Editing an antibody Fv against an anti-sigma factor antagonist

The starting design was an antibody Fv modelled against an anti-sigma factor antagonist from an Oscillospiraceae bacterium. All structures and binding outcomes here are computed predictions, with no measurements behind them.

Target: MKMQKDVTFSENEKTLIAYIKCDIDHHTARRMREKIDSELFLKKPQLLIIDFSDVGFMDSSGLGLILGRVERATALRASVRVVGLSPTLMKLVRLAGIERVPNLSVSK

Starting design: VH: EVQLVESGGGLVQPGGSLRLSCAASGFTFSSRSMTWVRQAPGKGLEWVSVILASGYTYYADSVKGRFTISRHNSKNTLFLQMNSLRAEDTAVYYCARGGQIGEFDVWGQGTTVTVSS VL: DIQMTQSPSSLSASVGDRVTITCRASQSVLFFLNWYQQKPGKAPKLLIFATNFLETGAPSRFSGSGSGTDFTLTISSLQPEDFATYYCQQSLEGSLLTFGQGTKLEIK

Here is the predicted structure of the unmutated complex.
Amino acid sequence: MKMQKDVTFSENEKTLIAYIKCDIDHHTARRMREKIDSELFLKKPQLLIIDFSDVGFMDSSGLGLILGRVERATALRASVRVVGLSPTLMKLVRLAGIERVPNLSVSK
Amino acid sequence: EVQLVESGGGLVQPGGSLRLSCAASGFTFSSRSMTWVRQAPGKGLEWVSVILASGYTYYADSVKGRFTISRHNSKNTLFLQMNSLRAEDTAVYYCARGGQIGEFDVWGQGTTVTVSS
Amino acid sequence: DIQMTQSPSSLSASVGDRVTITCRASQSVLFFLNWYQQKPGKAPKLLIFATNFLETGAPSRFSGSGSGTDFTLTISSLQPEDFATYYCQQSLEGSLLTFGQGTKLEIK
């Protein structure tokens, strides 16, 4: 049986967009982390966008996914933007204080 | 209009097996995590197992290796196969639908499992 | 394992009273904390999710607060239909969910 896709990508000159396509738990977050880091290394964008529009479920692994990508992107001289959060997920991200982390913006 | 209906409970001897079903309606079943929660007589709620929309499954330590959660998405049905049953598995078993951060936003009425000699 | 401890275990109160119920986690669950009401012979019902979001259809007299390890459910003016058992539940990681032991609220 074919595994459900967890993340897909699009890019332009300087922007890489990672579209999260499944529930986020520690298993899927590990795979998403690996795929996003590989794309960051290969494409070396100026901006990584992580799009949460299709996320139906997220535990704390999703917060770690964001923070870890900020660390990785910073090392590669890229900034990070998170988009597509539902009202519930937006509130969690804001309450956790992660949008105050340097090199990260959170928008609709 | 969202409904969850459990079935398959009954009286079983220790060491026996039982399969519970949960029929779901009124929502896109395949897109939601589904959970079993049990409640022993006079006791509190105990999480048993979850199956995510991704297909990953997790179990409470007390049932790991004995219980198997599964789903049939085209039939809107959740299952719990319970093997090697023990007296402490006696409970009402609820089917619950998962929300966005692991809350249980819809519950069935429960089905009763009694494990007794 | 994350243990969830509710206080008090039982409580007697009168209609119109302000009631508070606390839930303490053995380690931080961030904001992944949910509250349920259960009446005798009935399934539990979600009241509050993500610490302080009121579930659709839940009465506005219910509110939640807290973060990390310490959480509170408040009923601003107790109604006859609020006599029930209340449970907190943490959902920090989808691999292990746990409930508090419950708080029984009885009529005085």

Numbering is sequential along each chain, and residues without a heavy-chain or light-chain label are the target's. Heavy-chain CDR-H2 lay against Asp23, Asp25, His27 and Arg31, while heavy-chain Gln100 hydrogen-bonded to Ser86 and the backbones of Val55 and Met58. Light-chain CDR-L3 met Asp59 and Ser60, and light-chain phenylalanines covered helical residues including Leu63, Thr88, Leu92 and Leu95. Each trial was compared with the best design so far, called the reference.

Trial 1 made light-chain F32L and A50Y, and the predicted result was a large loss of binding. Light-chain Phe32 had rested on Asp59, Ser60, Leu63 and Leu92, while light-chain Ala50 had no stable partner. The variant could not be placed reliably, so a lost ring and added bulk were both possible causes.

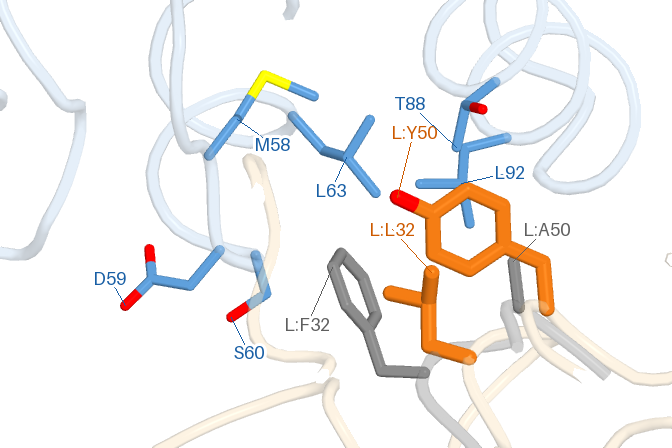
Light-chain F32L and A50Y laid onto the earlier pose near Ser60, Leu63 and Leu92, with old side chains gray, new ones orange and target residues blue. The close-ups each come from a single predicted structure, whose polar contacts are dashed; the text follows the consensus of the predictions, so the two can differ.

For trial 2, light-chain L30A and F31M, the computed verdict was worse binding. Light-chain Met31 still packed on Leu95, but light-chain Ala30 gave up the leucine's faint contact with Ser60 and Leu63, and light-chain Phe53 left Thr88. Thinner hydrophobic cover may have been the cost.

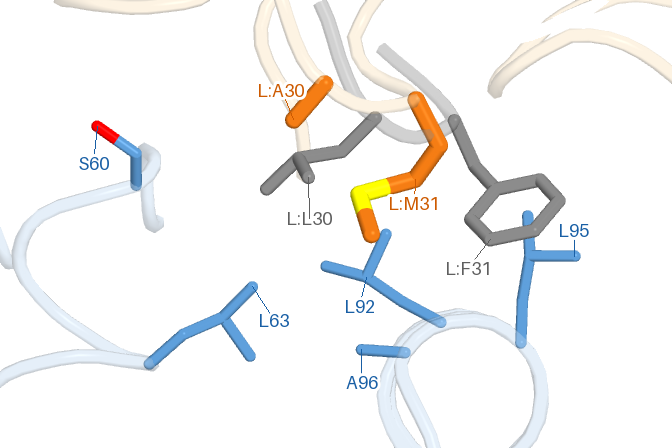
Light-chain L30A and F31M near Ser60, Leu63 and Leu95.

Relative to the reference, trial 3, heavy-chain L52D with light-chain F32D, was predicted to bind far worse. No dependable pose emerged. The old side chains had packed against Asp25 and Asp59 respectively, so each new carboxylate plausibly faced a like charge while also removing hydrophobic surface.

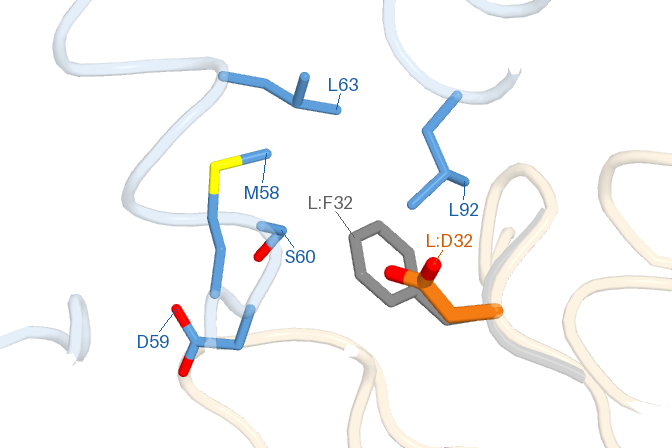
Light-chain F32D laid onto the earlier pose near Asp59, Ser60 and Leu92.

With light-chain S95I in trial 4, the binder was expected to bind less readily. Neither side chain held a steady contact, yet heavy-chain Leu52 lost Phe57, heavy-chain Ala53 lost its hydrogen bond to Asp23, and light-chain Phe53 lost Thr88. The effect appeared to be indirect.

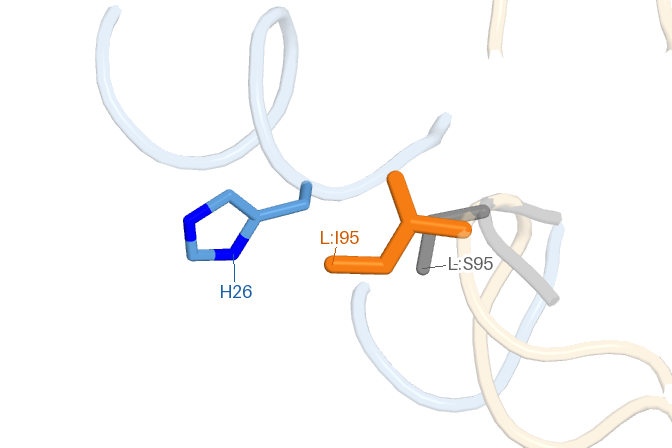
Light-chain S95I near His26.

Trial 5 made light-chain G94A, and the predicted result was an improvement in binding. The backbone hydrogen bond to Asp59 survived, and the new methyl group packed on Phe57, apparently filling a small gap beside the ring. This became the reference.

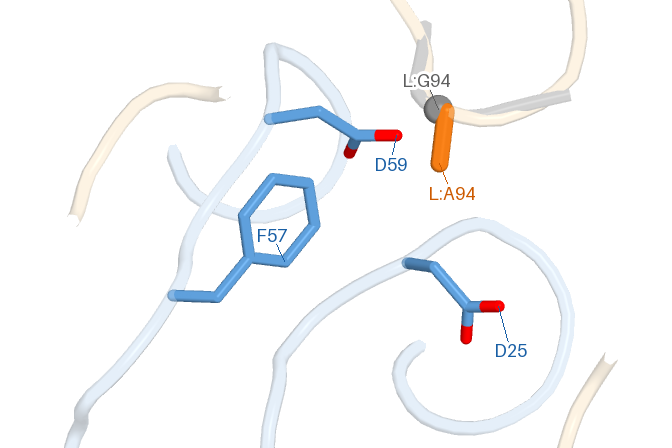
Light-chain G94A near Asp25, Phe57 and Asp59.

For trial 6, heavy-chain S54D and light-chain F32Y, the computed verdict was much worse binding. Light-chain Tyr32 hydrogen-bonded to the backbone of Asp59 and Ser60 but no longer packed on Leu63. Heavy-chain Asp54 only grazed the target, and its neighbours lost contacts with Asp23, Thr28 and Phe57. A hydroxyl in a hydrophobic site or an acid near target aspartates could each have hurt.

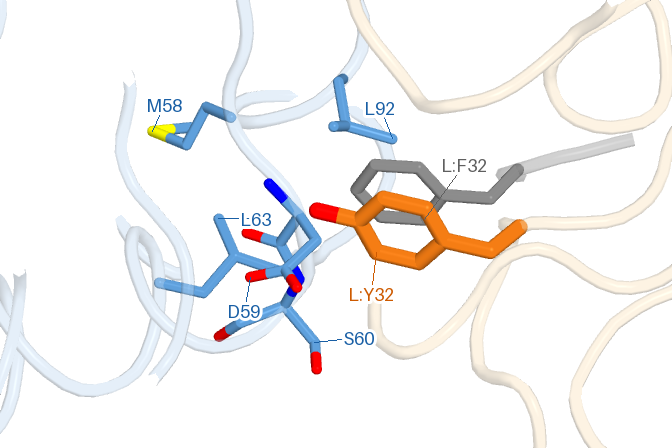
Light-chain F32Y near Asp59, Ser60, Leu63 and Leu92.

Against the reference, light-chain F31Y in trial 7 was predicted to bind about the same. The ring stayed on Leu95 and gained a hydrogen bond to its backbone, while heavy-chain Gln100 lost Leu89. The extra bond brought no evident net gain, and the edit was not kept.

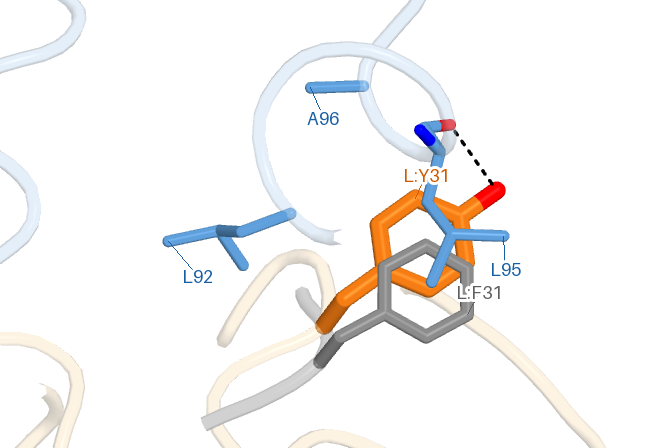
Light-chain F31Y near Leu92, Leu95 and Ala96.

With heavy-chain S54V and Y58H in trial 8, the binder was expected to bind less readily. Heavy-chain Val54 picked up Cys22. Heavy-chain His58 kept the hydrogen bond to Asp25 but lost the tyrosine's bond to His27 and its packing on both, suggesting that the smaller ring reached too little of this patch.

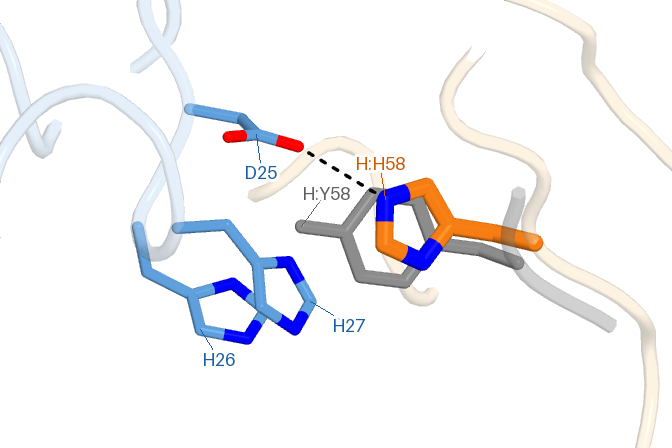
Heavy-chain Y58H near Asp25, His26 and His27.

Trial 9 made heavy-chain Y58W and light-chain E93Q, and the predicted result was a loss of binding. Heavy-chain Trp58 packed on His26 and His27 but made neither of the tyrosine's hydrogen bonds. Light-chain position 93 only brushed Asp59 and Ser60 either way, so the missing hydroxyl seemed the likelier cause.

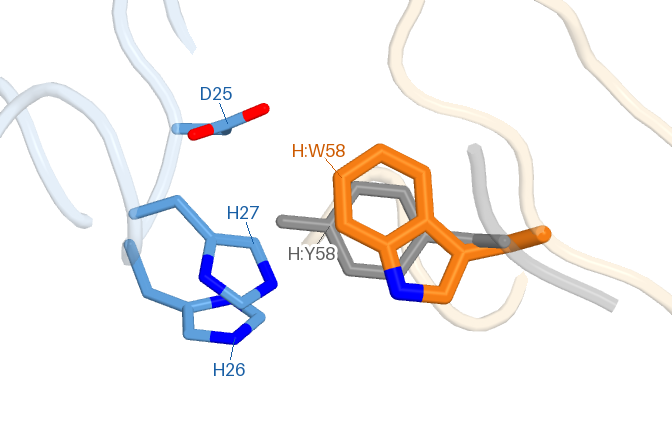
Heavy-chain Y58W near Asp25, His26 and His27.

For trial 10, heavy-chain S54Q and light-chain S91K, the computed verdict was much worse binding. Heavy-chain Gln54 packed on Cys22, Asp23 and Thr28 and bonded to the Asp23 backbone, and light-chain Lys91 reached Phe57. Heavy-chain Tyr58 lost its bond to His27. These contacts did not explain so large a drop, though the lysine's charge may have been buried without a partner.

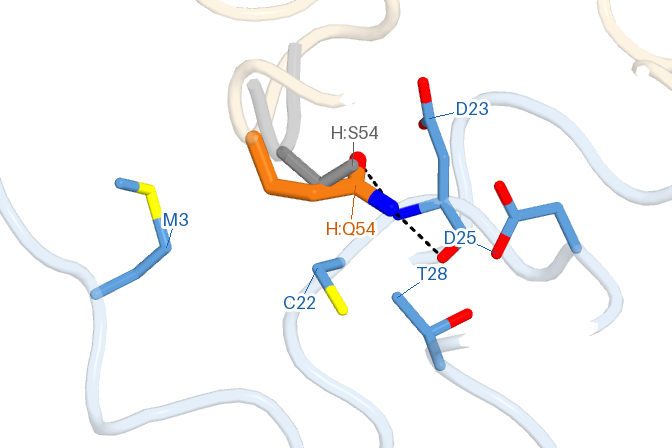
Heavy-chain S54Q near Cys22, Asp23 and Thr28.

Relative to the reference, trial 11, heavy-chain Y56R with light-chain F31V, was predicted to bind better. Heavy-chain Arg56 kept the packing on His27 and traded the tyrosine's contacts with Thr28 and Arg31 for a salt bridge to Asp25, which heavy-chain Tyr58 stopped packing against. Light-chain Val31 still covered Leu95. The salt bridge may have outweighed repulsion from nearby Arg31. Both edits entered the reference.

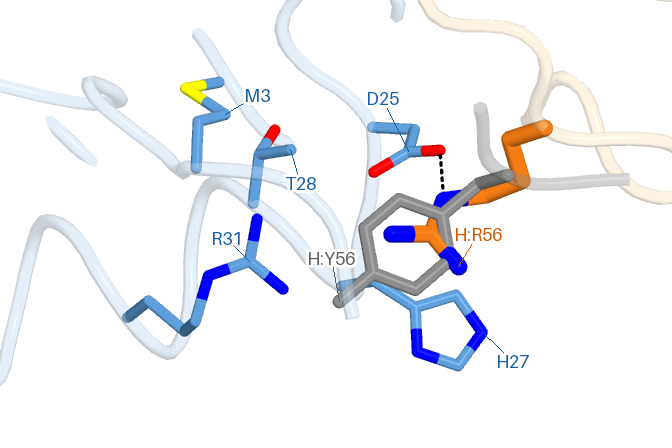
Heavy-chain Y56R near Asp25, His27, Thr28 and Arg31.

With heavy-chain S54R and light-chain N52M in trial 12, the binder was expected to bind more readily. Where serine had only skimmed Asp23, heavy-chain Arg54 formed a salt bridge with Asp6, bonded to the backbones of Lys5 and Lys21, and packed on Cys22, although heavy-chain Ala53 lost its bond to Asp23. Light-chain Met52 lay on Leu95 as the asparagine had, perhaps as a better hydrophobic match. Both edits were carried forward, their shares unresolved.

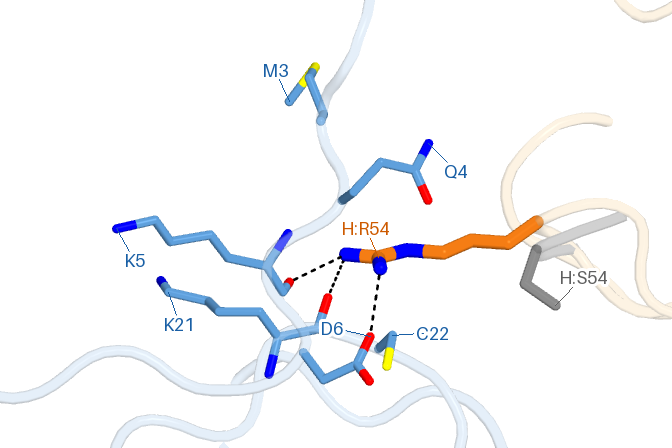
Heavy-chain S54R near Lys5, Asp6, Lys21 and Cys22.

Trial 13 made heavy-chain Q100E, and the predicted result was essentially no change in binding. Glutamate kept the bonds to Met58 and Ser86, adding one to Thr88 and packing on Leu89, while heavy-chain Arg54 gained a bond to Gln4. The cost of desolvating a charge may have offset these gains. The reference stood.

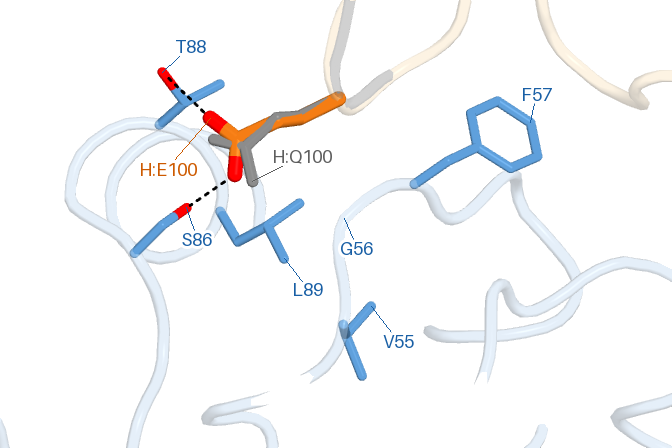
Heavy-chain Q100E near Ser86, Thr88 and Leu89.

For trial 14, heavy-chain I101M and light-chain A94N, the computed verdict was worse binding. Heavy-chain Met101 packed on Leu92 as before. Light-chain Asn94 kept the alanine's contacts and bonded to Asp25, but heavy-chain Arg56 lost its salt bridge there, bonding to His27 instead. Heavy-chain Leu52 also left Asp25, and heavy-chain Arg54 left Lys21. The asparagine seemed to compete for an aspartate already well served.

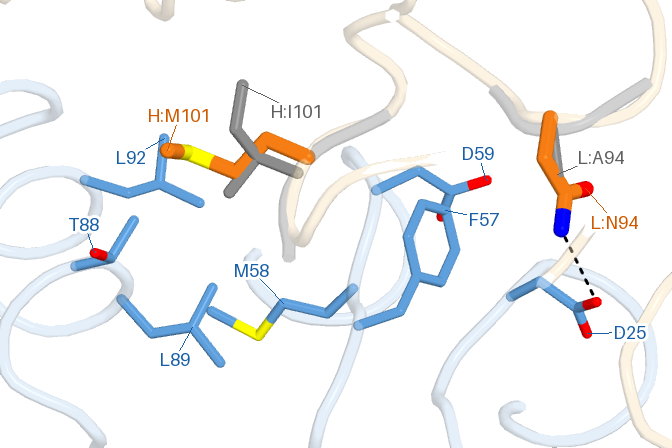
Heavy-chain I101M and light-chain A94N near Asp25, Phe57 and Leu92.

Against the reference, trial 15, heavy-chain R56Y with Q100T, was predicted to bind worse. The restored tyrosine regained Thr28 and Arg31 but gave up His27 and the Asp25 salt bridge. The shorter threonine kept the backbone bond to Met58 and packed on Thr88 and Leu89, but missed Gly56 and Ser86. Either loss could have mattered.

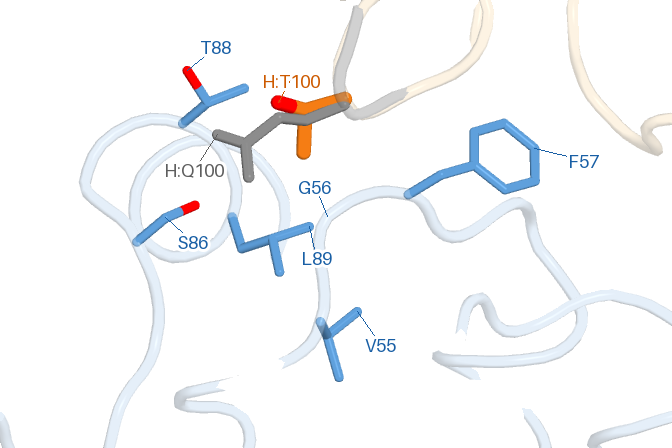
Heavy-chain Q100T near Gly56, Ser86, Thr88 and Leu89.

The best design overall came from trial 12, carrying heavy-chain S54R and Y56R with light-chain F31V, N52M and G94A. It had a confidently modelled interface and was predicted to bind far better than the start.

Final design: VH: EVQLVESGGGLVQPGGSLRLSCAASGFTFSSRSMTWVRQAPGKGLEWVSVILARGRTYYADSVKGRFTISRHNSKNTLFLQMNSLRAEDTAVYYCARGGQIGEFDVWGQGTTVTVSS VL: DIQMTQSPSSLSASVGDRVTITCRASQSVLVFLNWYQQKPGKAPKLLIFATMFLETGAPSRFSGSGSGTDFTLTISSLQPEDFATYYCQQSLEASLLTFGQGTKLEIK

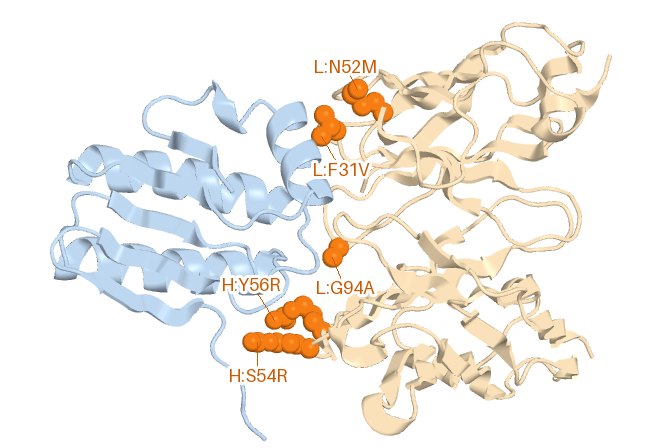
The whole final complex, with the target pale blue, the binder pale orange and the changed side chains as orange spheres.

On the polar side of this site, the predictions favored arginines at heavy-chain 54 and 56, reaching Asp6 and Asp25, though each arrived with a second edit. They favored tyrosine at heavy-chain 58 for Asp25 and His27, and glutamine or glutamate at heavy-chain 100, long enough to reach Ser86 while the backbone paired with Met58.

Elsewhere they favored hydrophobic cover: phenylalanine at light-chain 32 over Ser60, Leu63 and Leu92, a small alanine at light-chain 94 against Phe57, and side chains at light-chain 31 and 52 on Leu95, with some latitude at 31. Light-chain backbone bonds to Asp59 and Ser60 persisted in the final design. The predictions argued against isoleucine at light-chain 95 and, from paired edits only, against replacing light-chain Phe32, placing acids near the target's aspartates, putting lysine at light-chain 91 or crowding Asp25. Extra hydrogen bonds alone did not ensure better predicted binding.